Side-chain swaps in an antibody against sulfurtransferase TusA

The starting design is an antibody Fv that lays its heavy-chain CDR-H3 loop along a strand of TusA, a small sulfur-carrier protein from Gammaproteobacteria, while its light chain meets a neighboring helix. All structures and binding effects here are a prediction model's estimates, and none has been measured.

Target: MAVQPDDVLDACGLPCPLPLLKAKQGLARLKAGQLLEVIATDAGSWRDFETFAEQSIHELVAREERGERFHYWIRKGEEPVS

Starting design: VH: QVQLVQSGAEVKKPGSSVKVSCKASGGNFAFLVISWVRQAPGQGLEWMGWILPEFGITNYAQKFQGRVIITADESSNTAYMELNSLKSEDTAVYYCAKGSLVISSGGKIYQEGKFKIWGQGTMVTVSS VL: DIVLTQTPLSLPVSLGDQASISCRSSQSLVDKYGDNYLHWYLQKPGQSPKLLIYKASNRKSGVPDRFSGSGSGTDFTLKISRVEAEDLGVYFCSQDLGESPVTFGAGTKLELK

This is the structural model for those sequences.
């Protein structure tokens, strides 16, 4: 894809839930609307990132199975203003 | 949060065409996937197709293949659905809805149609 | 295309009743990861559909816990433990398994007796 993420997190080799925990940290460093790409190898991440997005302000805009690797593109949601 | 705002209601004659717009606003629009779904009065929902505007990739339901054209203008983040050769059974509310992108092994592209964000709907009435 | 058959098509209730709506799929909706790609929507008059339950049993954020989804494979159920006035409307099941076209059930109208 031609789209460039604002940051890339390499979570390969990490067992669940570590890819998700690191993704939360990565998203905390981004501004609303920015895009984080997460790369993981644990297949449990496929469901974990969907569940995370559904329970948060963030959006899982795309995911990809690429061989033994999984790619997730997560858009940081806009924090509510007081 | 992404919002979808559609163009206004239309009244059309049989044999004519309609083009409904769906403007996406808010947030980064990377990997935006827009589906079109219609609902005839008092009836269920019918998926028509989707577009990935960034690359102009489209997928149409077989029922509408040859009659529907889904396009997009990336500069305005607006998708369009054009339905040709209108008949009375095309009278319906037309919705756009935001899906998400899946790329499977082998590079196949498809949408996840768990639709959390919908446009407000556009009523299209086809009558003589 | 994958056909979804909802029963009943009309479900009259009194407020406070339990409600149960069935959705049967013409083929299994389970993917290779064990997830069931069956979702439930509520559509109130004059409104767009709103997602309630995704992947058979997961409540969307903000959906009351009186809503529950269950089932696997081809047979799915949506239950409402105590119907409230805001729950009235038409419920649709939907599937988005893999590359198949998205399809919807015909809907179940939840209405007062």

H: and L: mark heavy- and light-chain residues, numbered sequentially along each chain, and residues without a prefix belong to the target.

H:L101 and H:I103 make backbone hydrogen bonds with V61, R63 and E65. H:F31 rests on a hydrophobic patch formed by M1, V3, V61, A62 and W73, and H:V102 and L:Y33 lie against W46. H:K114, H:K116 and L:K55 form salt bridges to the helix's E50 and E54. Each mutant is compared with the baseline, the best design up to that point.

What does H:G27S do in CDR-H1? The mutant is predicted to bind better and becomes the baseline. Glycine has no lasting contact, whereas serine grazes G33, R75 and E78, and the backbone of H:S105 gains a hydrogen bond to E65. Replacing a flexible glycine may steady the loop.

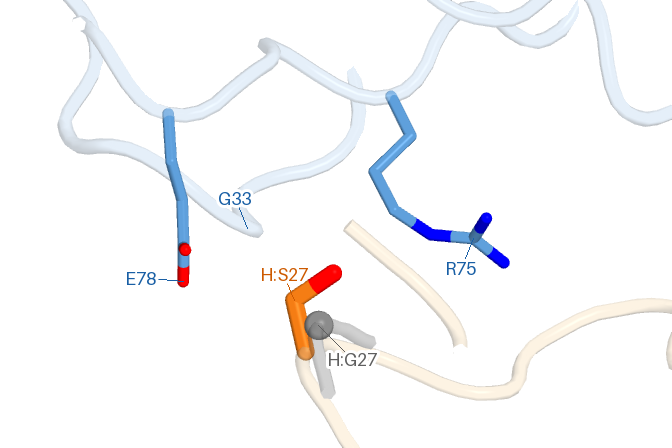
H:G27S near G33, R75 and E78, with the old side chain in gray, the new one in orange and target residues in blue. The close-ups each come from a single predicted structure, whose polar contacts are dashed; the text follows the consensus of the predictions, so the two can differ.

How does the framework swap L:Y54E fare? Predicted affinity decreases sharply. Tyrosine lies against E54, and glutamate in the same place brings two negative charges together, so repulsion is the likely cause.

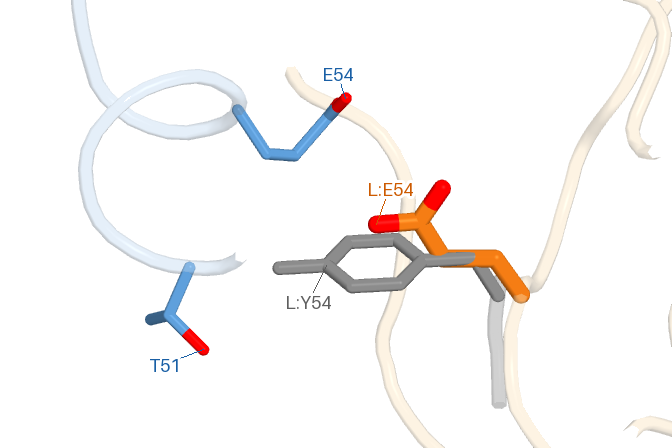
L:Y54E beside T51 and E54.

What follows from L:Y33P in CDR-L1? Predicted affinity is about unchanged, and the baseline stays. Tyrosine touches W46 and hydrogen-bonds to E65 and R47, while proline only brushes R47. New contacts from L:R59 and L:S61 to Q55 may make up the difference.

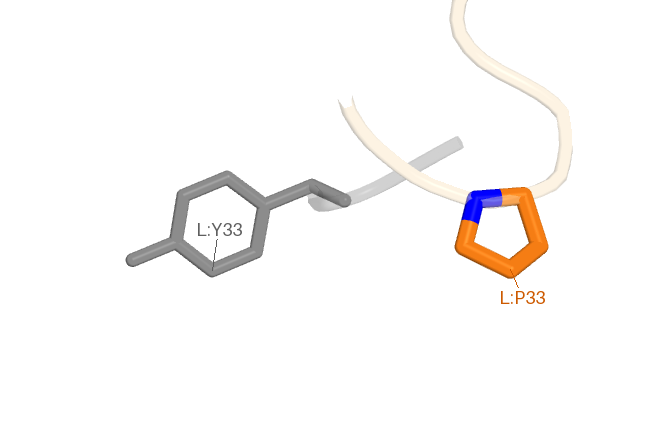
L:Y33P, with the old binder overlaid on the new pose.

What happens with H:F29L in CDR-H1? The predicted effect is strongly negative. Phenylalanine hardly reaches R75, yet with leucine the model cannot place the antibody with confidence. The ring may support the loop from within, a role that target contacts would not reveal.

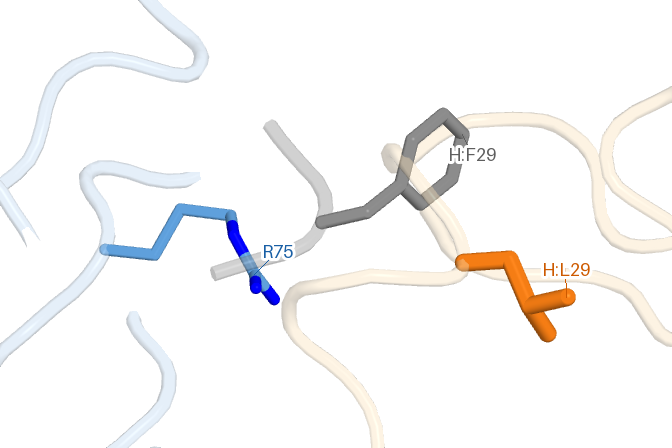
H:F29L near R75, with the mutant overlaid on the earlier pose.

What about H:A30K/H:L101F? Predicted binding stays much the same, and neither swap is kept. Both positions retain their backbone hydrogen bonds, which may explain the tolerance. The new phenylalanine adds contact with V3, but H:F31 trades A62 and W73 for L35.

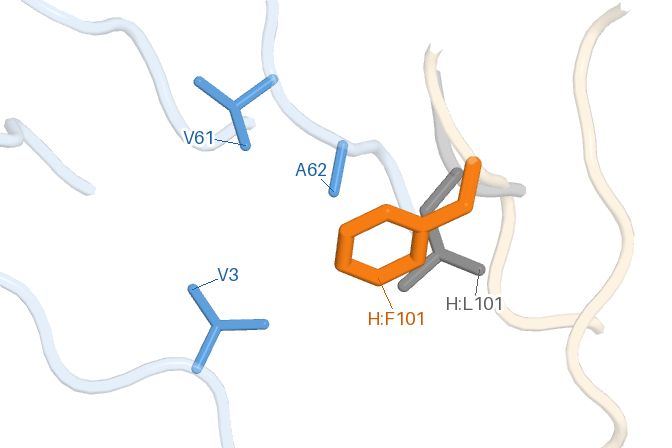
H:L101F among V3, V61 and A62.

How does L:K60R/L:S61Q in CDR-L2 compare? Predicted affinity is higher, and both swaps join the baseline. Neither lysine nor arginine holds a steady contact at L:60. The longer glutamine extends serine's faint touch on E54 to Q55 and S56, while L:Y33 loses its hydrogen bond to R47. These small changes neither explain the gain well nor show which swap matters.

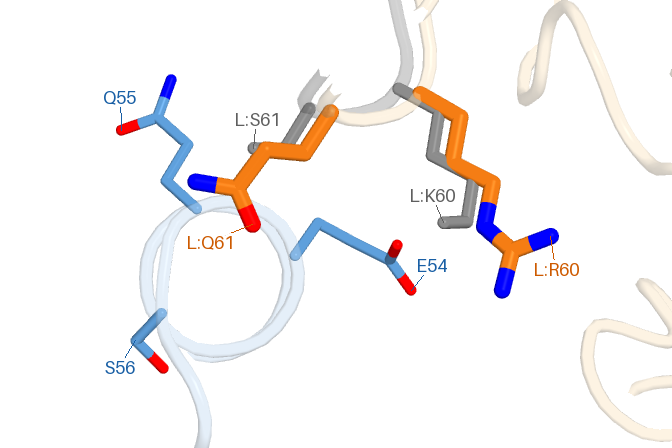
L:K60R/L:S61Q near E54, Q55 and S56.

What comes of H:E54I/H:V102W? The mutant is predicted to bind far worse. In the baseline, H:E54 just reaches V3 and H:V102 sits against W46, but the mutant has no reliable pose. Tryptophan may be too bulky there, although either swap could be responsible.

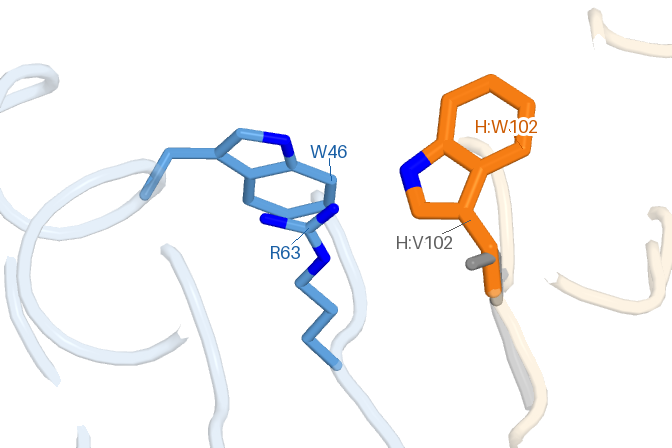
H:V102W beside W46 and R63.

What does H:S100H do in CDR-H3? Predicted affinity is lower. Serine nestles against V61, whereas histidine leans on E59 instead. Its rigid ring may fit less well beside the strand.

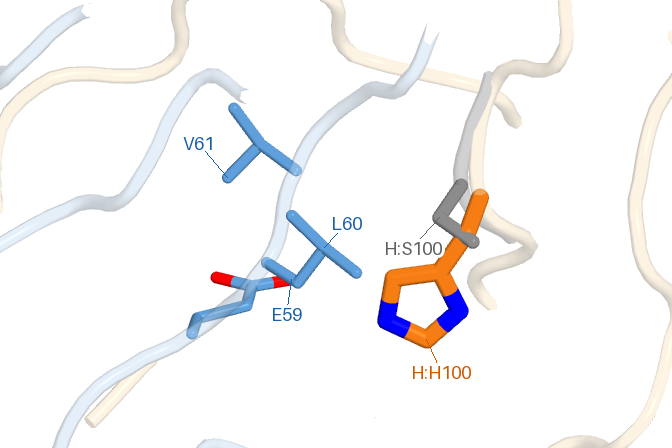
H:S100H near E59, L60 and V61.

How does H:S105R/L:Y37R fare? Predicted affinity increases, and the pair is carried forward. H:R105 keeps serine's backbone bond to E65, lies against that residue and adds a hydrogen bond to the G67 backbone. L:R37 replaces a tyrosine that scarcely meets W46 and R63, forming a salt bridge with E50 despite the nearby positive R63. Both arginines plausibly suit their acidic neighbors, but this mutant cannot divide the credit.

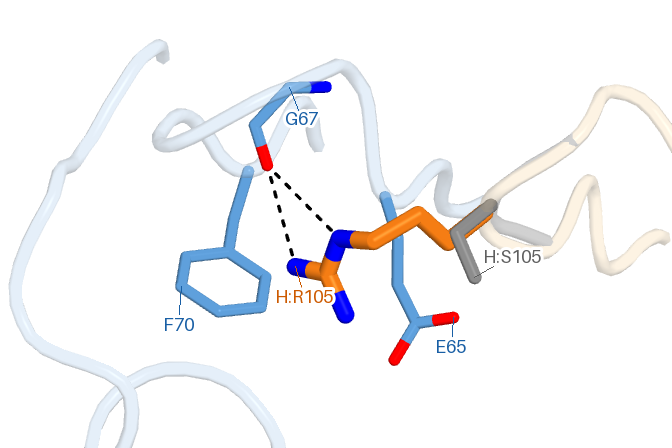
H:S105R beside E65, G67 and F70.

What is the effect of H:F55Q in CDR-H2? The predicted effect is positive, giving a new baseline. Phenylalanine has by now lost its original hold on M1 and A2, and glutamine settles against M1. H:F31 also gains contact with M1, and L:Y54 a hydrogen bond to the target's Q55. A flexible polar side chain may suit this chain end better than a ring.

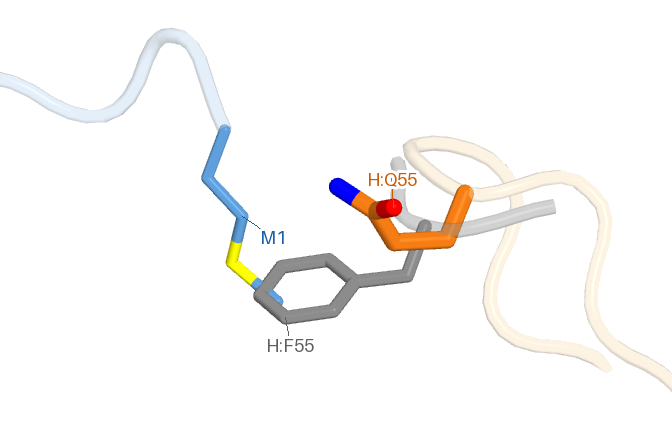
H:F55Q next to M1.

What happens with H:R105I? Predicted affinity drops steeply. Isoleucine still touches E65 and bonds to it through the backbone, but the hydrogen bond to G67 is gone, as is the positive charge. This lone swap suggests that the arginine matters, though isoleucine's branched, nonpolar shape may carry its own cost.

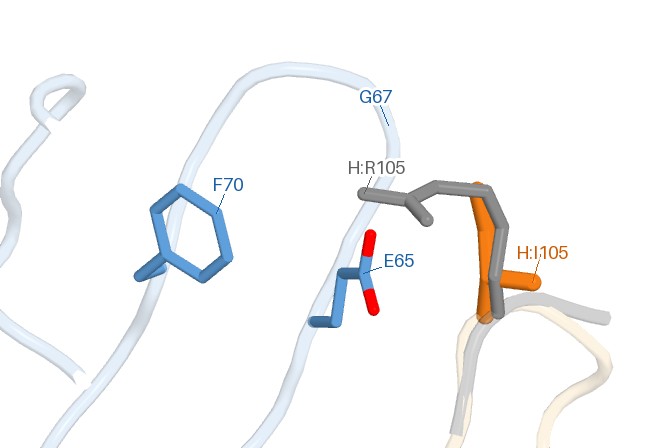
H:R105I beside E65, G67 and F70.

What about H:K98H/L:R60L? The predicted effect is roughly neutral, so the baseline stands. Histidine turns the salt bridge with E59 into a hydrogen bond, while leucine lies against E54, which arginine only skims. The changes may offset each other, or both may be minor.

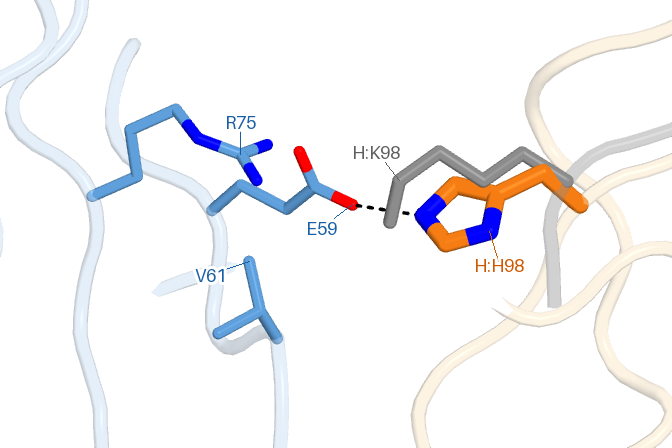
H:K98H near E59, V61 and R75.

How does H:F29I/H:V102W compare? Predicted affinity is much lower. Isoleucine loses the faint contact with R75, and tryptophan spreads from W46 onto R63. Meanwhile H:A30 lets go of V3, and H:F31 of M1 and V61, suggesting a disturbed CDR-H1. Both positions have appeared in poorly predicted mutants, but tryptophan at H:102 is never tried alone, so its share is uncertain.

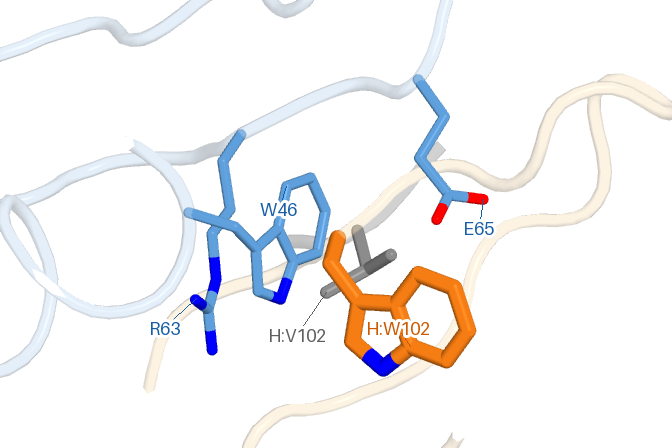
H:V102W near W46, R63 and E65.

What does H:F31W do in CDR-H1? The mutant is predicted to bind worse. Tryptophan keeps V3, V61, A62 and W73 but loses M1, and L:Y54 loses its bond to Q55. The patch seems to fit the smaller ring more closely.

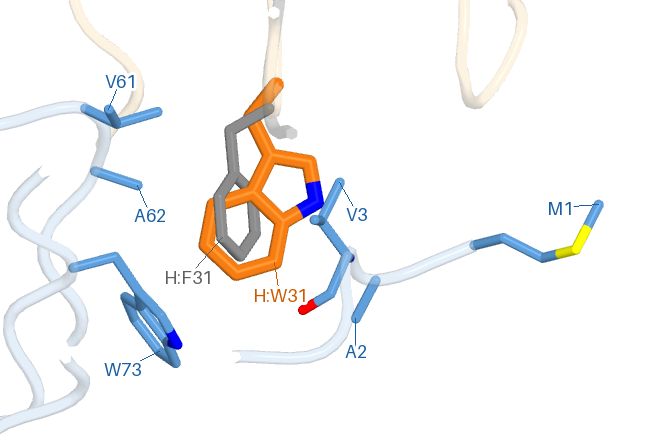
H:F31W among M1, A2, V3, V61, A62 and W73.

What follows from H:Q55E/H:S100R? Predicted affinity hardly moves, and the pair is not adopted. Glutamate touches M1 as glutamine does. Where serine skims L60 and V61, arginine makes salt bridges with E50 and E54 and a hydrogen bond to the L60 backbone. However, it also approaches R63, and H:K114 loses its packing against E50, which may cancel the benefit.

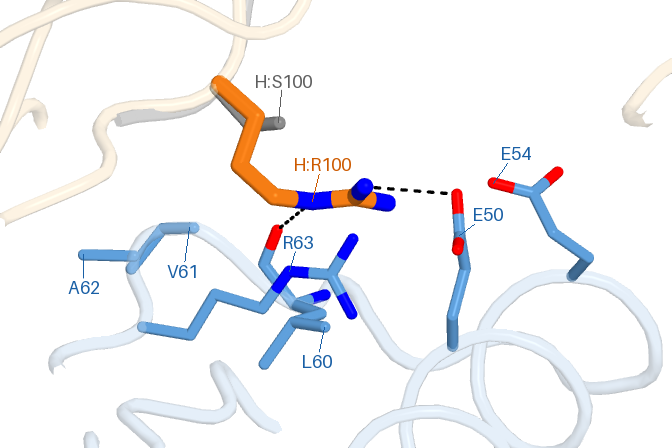
H:S100R near E50, E54, L60 and R63.

The best design carries H:G27S/H:F55Q/H:S105R/L:Y37R/L:K60R/L:S61Q. It has a confidently modelled interface and is predicted to bind far better than the start.

Final design: VH: QVQLVQSGAEVKKPGSSVKVSCKASGSNFAFLVISWVRQAPGQGLEWMGWILPEQGITNYAQKFQGRVIITADESSNTAYMELNSLKSEDTAVYYCAKGSLVISRGGKIYQEGKFKIWGQGTMVTVSS VL: DIVLTQTPLSLPVSLGDQASISCRSSQSLVDKYGDNRLHWYLQKPGQSPKLLIYKASNRRQGVPDRFSGSGSGTDFTLKISRVEAEDLGVYFCSQDLGESPVTFGAGTKLELK

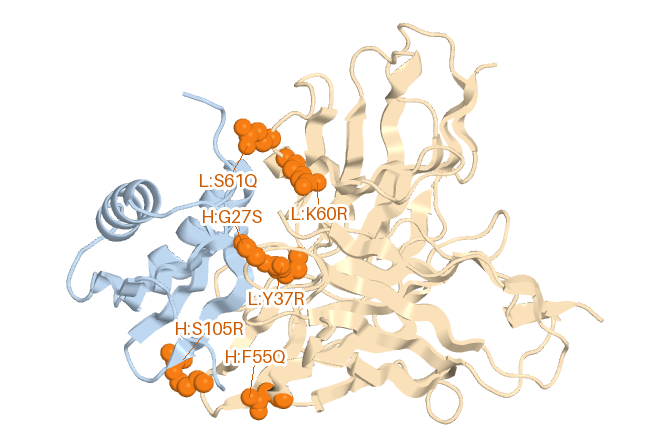
The final complex, with the target in pale blue, the binder in pale orange and side chains that differ from the start as orange spheres.

Against TusA, the predictions favor a CDR-H3 whose backbone pairs with V61, R63 and E65 through H:101 and H:103, with arginine at H:105 reaching E65 and G67. They favor phenylalanine at H:31 on the hydrophobic patch, phenylalanine at H:29 and serine at H:27 in the same loop, and glutamine at H:55 beside M1. The acidic E50 and E54 are met by positive side chains at H:114, H:116, L:37 and L:55, though a further one at H:100 brings no evident gain. L:33 is more forgiving than its contacts suggest.

The predictions argue against a negative charge at L:54, aliphatic replacements at H:29, isoleucine at H:105, histidine at H:100 and tryptophan at H:31. Less certainly, they also favor keeping a compact valine at H:102 against W46.